A single leucine, projecting from a helix of the target, lay against side chains from all three helices of the starting binder. The target was a lipid/polyisoprenoid-binding YceI-like domain-containing protein, and the binder a 64-residue minibinder. All structures and binding effects described here were predicted by computation, and none was measured.

Target sequence: MKKTLLLFLLLLSNTINAQEKMTTTNGVIIFEASIPFFEAVAAKNETLTCVLKTKKGTISFVTSIKTFRFKRALMEEHFNENYLESDRYPKAAFKGLIEKFDLKDIDPTPKDYYIKGKMTIHGKSRNIRIVAQIKKAIKGIELTSNFTLNTDDFNIEIPFIVRSKISKKVAVSVYSNLQ

Starting binder sequence: GNLTKEERRAIFRRIFRYELREFLRTGKASKAMFYLYLYLAIFDPELFDEMEAEADRAIRAARQ

The predicted pose of the binder on its target:
């Protein structure tokens, strides 16, 4: 009797382990850049890979530049060929640490978290600190973030003929459902 | 000075169509196409819409 109960309790403790790694491969990135007197240039990527290691609070994001989709086919080609040089620099990546992250604190009410890490785009890396909202979802957790990048930080050059008309700041929105 | 708006547009159409044909042949958009594309988007949006629609049709047809 007592040995059977102890074995049962040991088996239960093994099945109650917290999920160590939470991932997605279909996370979403939207970015927007402003051109005066023209609709905002927007692109969407639906192939964002995100990996969260829940015990350490380390998080990584990776996507292919060539899977960004634009409304206009020539804009998409220029993005790949003339802005990002996606044949040479095929991926955008971020690796960081979620400050004060504890999976047990996550509930359906969104909470703000600072994420400090290294963003790599166009072969250039910058240390940045962004804010994300993390909440419990029906399945897993949901992460959203809205932040701004500066094209100068990544050597993404705006042509001289339009430099005074196009903002160097790019608005970025990220969504991931991690399970 | 000497060029009317329509004469300037005719020149830009010829350049754009040449660059579009080269893009369809090589699979790569030139720097000249890139600069003209951005210039028209900002400074002649009517011509931009015309040329962009033509390019989109040609690219979609080539991908069929």
């Amino acid at each position: 009797m007592k040995k059977t109960l102890l074995l049962f309790l040991l088996l239960l403790s093994n099945t109650i382990n917290a999920q160590e790694k939470m991932t997605t491969t279909n996370g979403v990135i939207i970015f927007e850049a402003s051109i005066p007197f023209f609709e905002a240039v927007a692109a969407k990527n639906e192939t964002l890979t995100c990996v969260l290691k829940t015990k350490k609070g380390t998080i990584s994001f990776v996507t292919s530049i060539k899977t960004f989709r634009f409304k206009r086919a020539l804009m998409e080609e220029h993005f790949n060929e003339n802005y990002l040089e996606s044949d040479r620099y095929p991926k955008a990546a971020f690796k960081g640490l979620i400050e004060k992250f504890d999976l047990k604190d996550i509930d359906p009410t969104p909470k703000d978290y600072y994420i400090k890490g290294k963003m790599t785009i166009h072969g250039k890396s910058r240390n940045i600190r962004i804010v994300a909202q993390i909440k419990k979802a029906i399945k897993g957790i949901e992460l959203t973030s809205n932040f701004t990048l500066n094209t100068d930080d990544f050597n993404i050059e705006i042509p001289f003929i339009v430099r005074s008309k196009i903002s160097k700041k790019v608005a970025v929105s990220v969504y991931s459902n991690l399970q | 000075g000497n060029l009317t708006k329509e004469e300037r547009r005719a020149i830009f159409r010829r350049i754009f169509r040449y660059e579009l044909r080269e893009f369809l042949r090589t699979g790569k958009a030139s720097k000249a196409m890139f600069y003209l594309y951005l210039y028209l988007a900002i400074f002649d949006p009517e011509l931009f819409d015309e040329m962009e629609a033509e390019a989109d049709r040609a690219i979609r047809a080539a991908r069929q």

That leucine, Leu74, belonged to a helical stretch of the target that also presented Glu77, His78, Asn82 and Tyr83. Neighbouring target loops supplied Arg72 and a largely nonpolar patch around Pro159, Ile161 and Val162. Each mutant was made from, and compared with, the working design, meaning the best binder so far.

Tyrosine 35 to phenylalanine, in the binder's second helix, was predicted to be a neutral change. Either ring rested on the target's Pro159, suggesting that the hydroxyl added little. The tyrosine was retained.

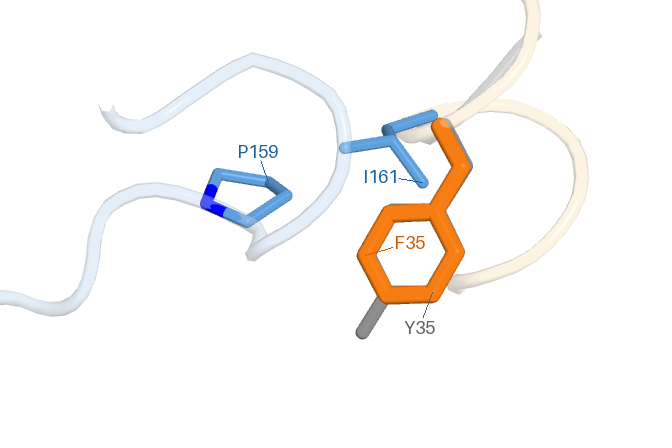
Tyrosine 35 to phenylalanine, with the old side chain in gray, the new one in orange and the target's Pro159 and Ile161 in blue. The close-ups each come from a single predicted structure, whose polar contacts are dashed; only those that persist from model to model count as bonds in the text.

Compared with the working design, the binder carrying tyrosine 37 to phenylalanine and aspartate 56 to valine showed a large loss of predicted affinity. Tyr37, in the second helix, had lain against the target's Leu74, Met75 and His78 and hydrogen-bonded to the Met75 backbone, while Asp56, in the third, had only grazed the target's Ala73. Phenylalanine cannot form that hydrogen bond, but the mutant could not be placed reliably, and neither mutation was tested alone.

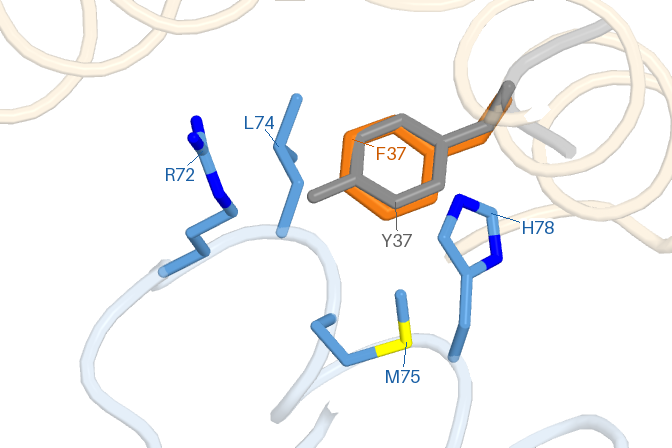
Tyrosine 37 to phenylalanine, with the target's Arg72, Leu74, Met75 and His78.

With phenylalanine 23 to alanine, predicted binding went down. This first-helix ring had touched the target's Leu74 and Glu77. A methyl group would presumably cover less of that surface, although the model gave no dependable arrangement of the complex.

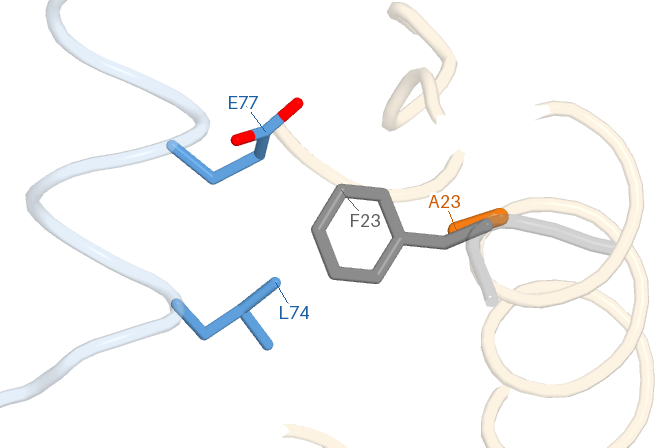
Phenylalanine 23 to alanine, beside the target's Leu74 and Glu77.

Glutamate 52 to aspartate, in the binder's third helix, strongly favored modelled binding and entered the working design. Both acids lay against the target's Arg72 and formed a salt bridge with it. Elsewhere, binder Arg63 gained a salt bridge to target Glu77, and binder Phe23 lost contact with target Leu74. The shorter side chain may have let the helix settle better while preserving the charge pair, but the contacts alone did not explain so large a gain.

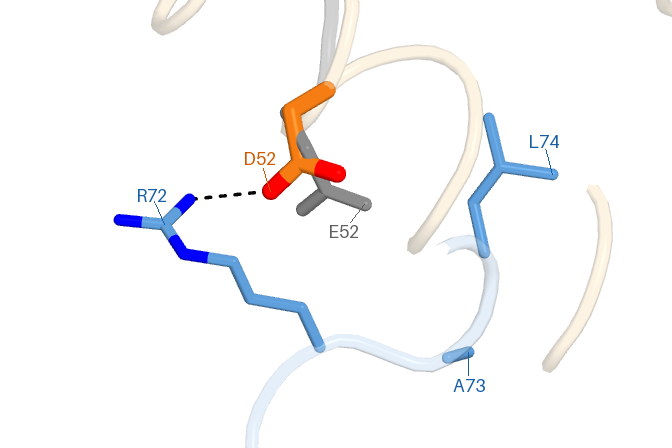
Glutamate 52 to aspartate, with the target's Arg72, Ala73 and Leu74.

For the phenylalanine 34 to tryptophan mutant, computed binding was on par with that of the working design. The larger ring, on the second helix, kept the target's His78 and Asn82 as partners but exchanged Tyr83 and Pro159 for Met75. Even with new contacts from binder Ala29 and Leu38, the trade appeared even, and it was not adopted.

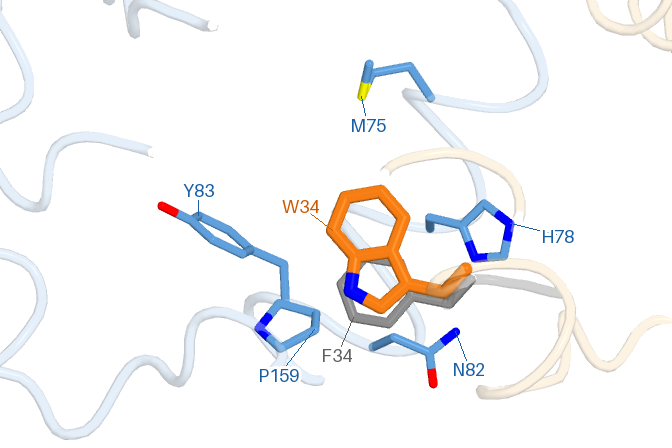
Phenylalanine 34 to tryptophan, among the target's Met75, His78, Asn82, Tyr83 and Pro159.

Serine 30 to tyrosine was predicted to give a much worse binder. Both residues, in the loop before the second helix, only brushed the target's His78 and Asn82, and the neighbouring Ala29 and Lys31 actually gained contacts. These contacts did not account for the loss, though a bulky ring might have strained the loop.

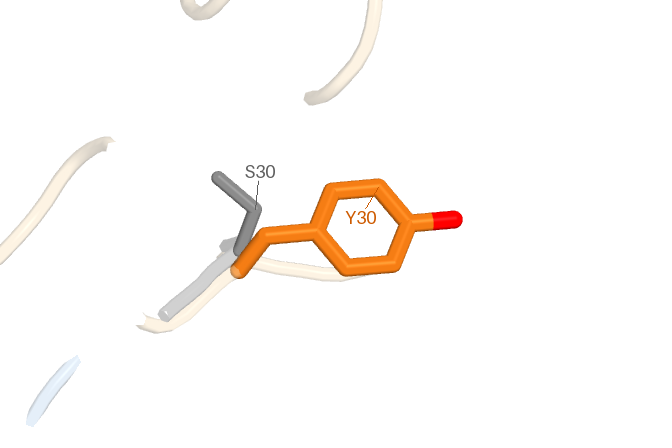
Serine 30 to tyrosine, with no target residue near enough to be drawn.

Relative to the working design, the binder with tyrosine 39 to lysine lost much of its predicted affinity. This second-helix position touched the target's Ile161 in both cases. A flexible, charged side chain was probably a poorer partner for isoleucine than a broad aromatic face.

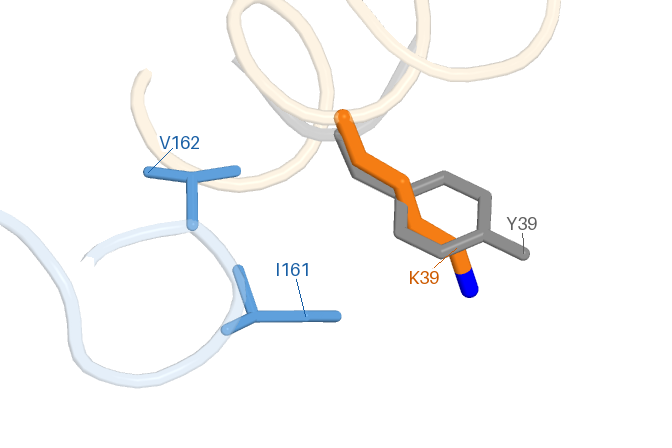
Tyrosine 39 to lysine, beside the target's Ile161 and Val162.

Upon mutation of methionine 33 to asparagine, modelled binding went up. The methionine, on the second helix, had leaned on the target's Leu74 and His78. Asparagine gave up Leu74 but stayed against His78 and hydrogen-bonded to it, suggesting that a short polar group suited the histidine. In the adjoining binder loop, Ala29 gained contacts with target Glu77 and Glu81, and the Ser30 backbone bonded to target Asn82. Asn33 was carried forward with Asp52.

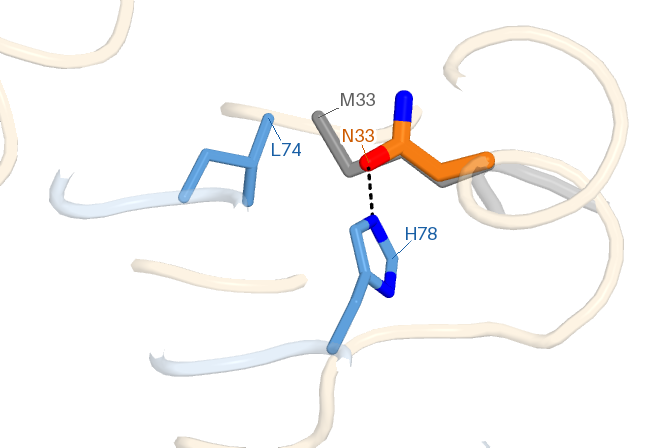
Methionine 33 to asparagine, with the target's Leu74 and His78.

Phenylalanine 34 to glutamine had a neutral influence on predicted binding and was not kept. Glutamine lost the target's Pro159, remained against His78, Asn82 and Tyr83, and hydrogen-bonded to Tyr83. Binder Lys28 gained a salt bridge to target Glu81 while the Ser30 backbone bond disappeared, so gains and losses may have cancelled.

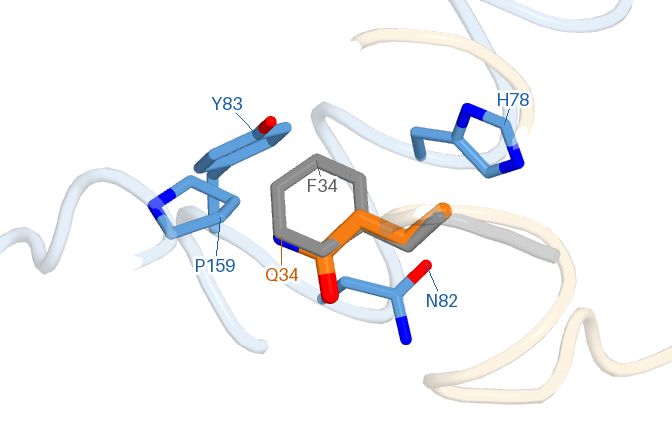
Phenylalanine 34 to glutamine, with the target's His78, Asn82, Tyr83 and Pro159.

The mutant combining alanine 29 to leucine with aspartate 52 to threonine was expected to bind far more weakly than the working design. In the loop, Leu29 kept the alanine's packing partners, but its backbone hydrogen bond moved from target Asn82 to Glu81. Uncharged Thr52 offered target Arg72 a hydrogen bond in place of a salt bridge. Binder Ser30 and Tyr37 also lost their hydrogen bonds, although Asp56 gained contacts. Either mutation could have been responsible.

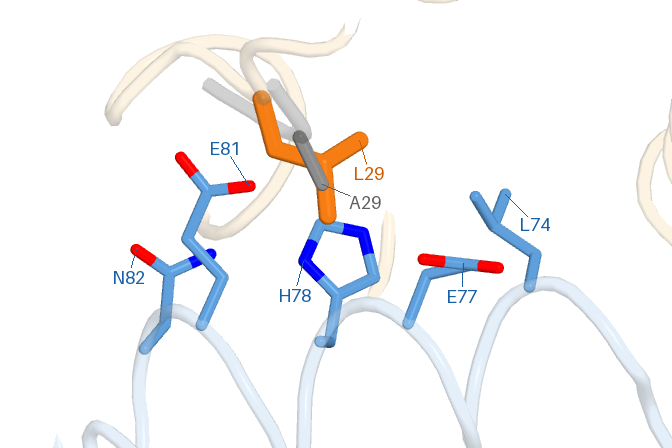
Alanine 29 to leucine, with the target's Glu77, His78, Glu81 and Asn82.

Phenylalanine 34 to lysine together with arginine 63 to tyrosine gave a much poorer binder in the prediction. Lys34 left the target's His78 but hydrogen-bonded to the Asn82 backbone. At the end of the third helix, Arg63 had formed salt bridges with target Glu76 and Glu77, whereas Tyr63 found no lasting partner. A charge among the target's rings may have been costly, but the two effects were not separated.

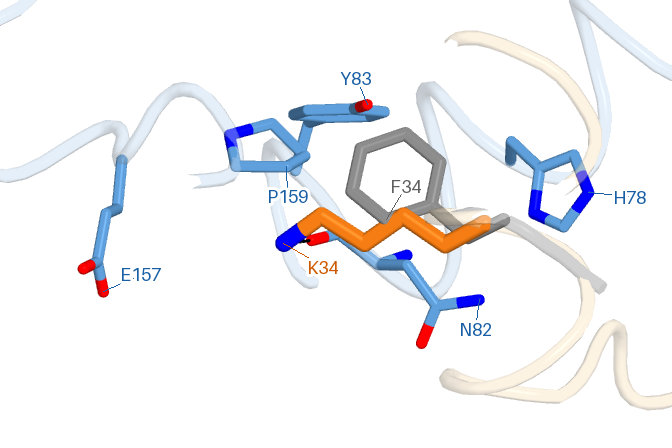
Phenylalanine 34 to lysine, with the target's His78, Asn82, Tyr83, Glu157 and Pro159.

Against the working design, the binder bearing tyrosine 37 to methionine and isoleucine 59 to histidine showed a steep fall in computed affinity. The pair removed the ring and hydroxyl that had engaged target Met75, and put a more polar group where Ile59, on the third helix, had covered target Ala73 and Leu74. Both were plausible liabilities, but no trustworthy bound structure emerged.

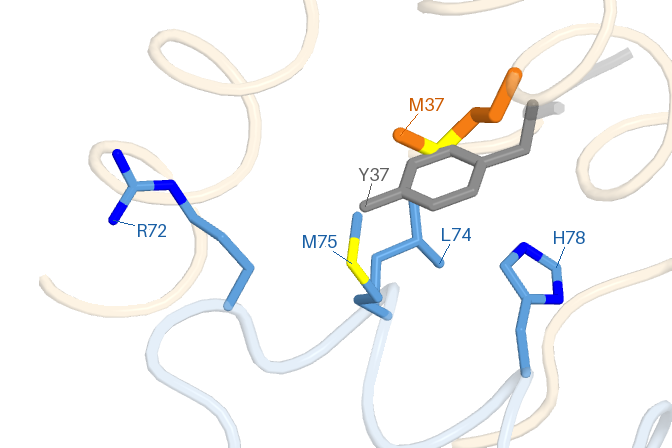
Tyrosine 37 to methionine, with the target's Arg72, Leu74, Met75 and His78.

With alanine 29 to glycine and asparagine 33 to leucine, predicted binding dropped sharply. Gly29 lost the packing against target Glu77, His78 and Glu81, making only a backbone hydrogen bond to Glu81. Leu33 touched target Leu74 and could not hydrogen-bond to His78. Binder Phe34 also shifted from target Tyr83 and Pro159 to Leu74 and Glu77, suggesting that together the mutations displaced this end of the helix.

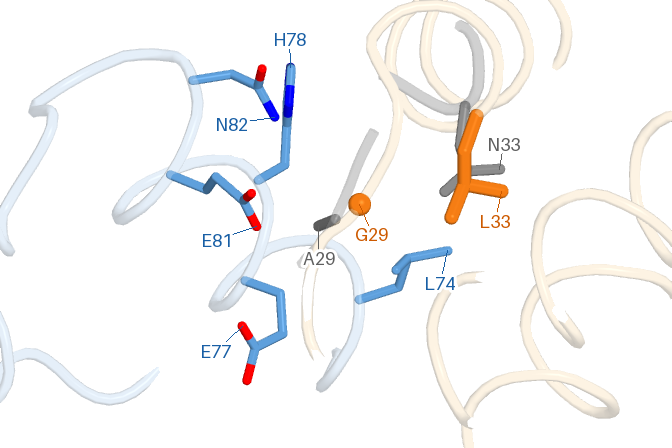
Alanine 29 to glycine and asparagine 33 to leucine, with the target's Leu74, Glu77, His78, Glu81 and Asn82.

Phenylalanine 34 to tryptophan combined with aspartate 49 to glutamate favored modelled binding, and both joined the working design. Trp34 lay against the target's His78, Asn82 and Tyr83 but no longer Pro159, while Glu49, on the third helix, preserved the salt bridge to target Arg72. Tryptophan alone had been neutral, which hinted at a benefit from the longer acid. That comparison predated Asn33, however, so the gain could be assigned only to the pair.

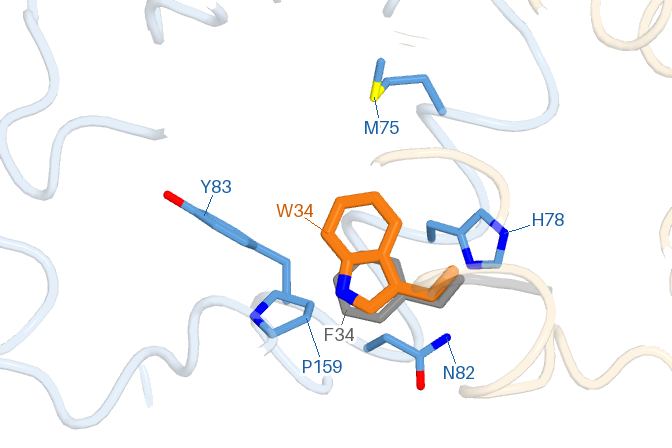
Phenylalanine 34 to tryptophan, with the target's Met75, His78, Asn82, Tyr83 and Pro159.

The tyrosine 35 to aspartate mutant roughly matched the working design in predicted binding. Aspartate only skimmed the target's Pro159 and Ile161, while binder Trp34 gained contact with target Met75. The ring's packing on Pro159 therefore seemed dispensable, though Tyr35 remained in place.

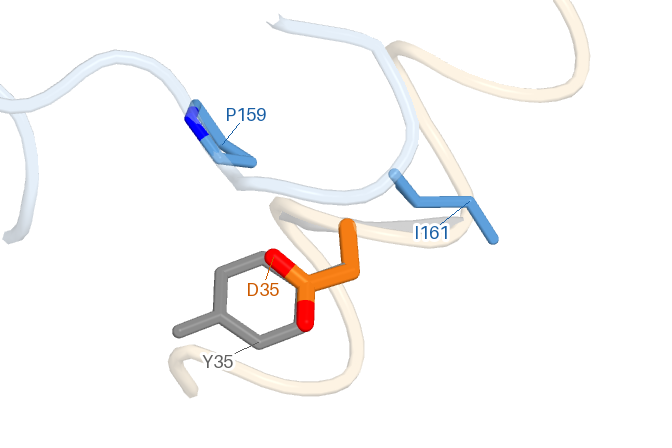
Tyrosine 35 to aspartate, near the target's Pro159 and Ile161.

Tyrosine 37 to tryptophan with aspartate 56 to asparagine was predicted to make a worse binder. Trp37 kept the tyrosine's packing partners and reached target Arg72, but lost the hydrogen bond to the Met75 backbone, and binder Leu38 parted from target Ile166. Asn56, like the aspartate, bonded to the backbone of target Ala73. Position 37 was thus the likelier cause, although it was not isolated.

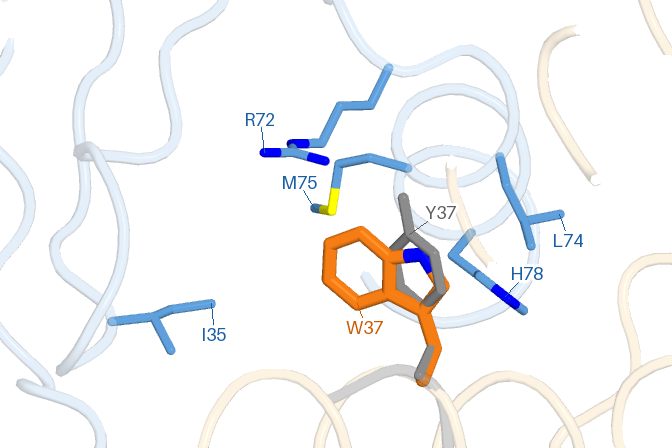
Tyrosine 37 to tryptophan, with the target's Ile35, Arg72, Leu74, Met75 and His78.

In comparison with the working design, the binder carrying arginine 63 to glycine showed essentially no change in predicted affinity and was not adopted. The salt bridges to target Glu76 and Glu77 vanished without replacement. Such pairs may have been worth little at a helix end, where water can compete for the charges.

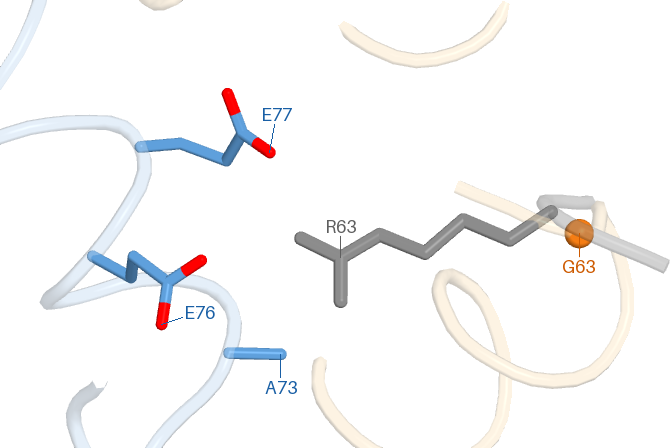
Arginine 63 to glycine, with the target's Ala73, Glu76 and Glu77.

The best design overall carried methionine 33 to asparagine, phenylalanine 34 to tryptophan, aspartate 49 to glutamate and glutamate 52 to aspartate. It was predicted to bind far better than the starting binder, and its interface was modelled with confidence.

Final binder sequence: GNLTKEERRAIFRRIFRYELREFLRTGKASKANWYLYLYLAIFDPELFEEMDAEADRAIRAARQ

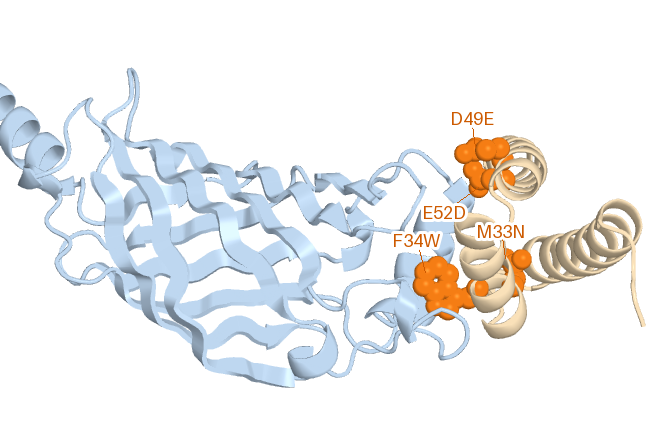
The whole final complex, with the target in pale blue, the binder in pale orange and the side chains that differ from the start as orange spheres.

Taken together, the predictions favored a binder that surrounded the target's Leu74 with nonpolar side chains and met the nearby polar groups precisely. On the binder, this meant aromatic rings at 23 and 39, a short acid at 52 for target Arg72, and asparagine at 33 for target His78. Paired mutations gave less direct support for tyrosine at 37, with its bond to the target backbone, and for alanine at 29, isoleucine at 59, and glutamate at 49 alongside tryptophan at 34. Binder Leu38 and Ile42 covered the target's nonpolar loops but were never varied. Positions 35 and 63 were tolerant, and 34 accepted either ring or glutamine. The predictions disfavored a bulky ring at 30, lysine at 39 and truncation at 23, as well as the combinations that removed the tyrosine at 37, the charge at 52 or the amide at 33, or that placed lysine at 34.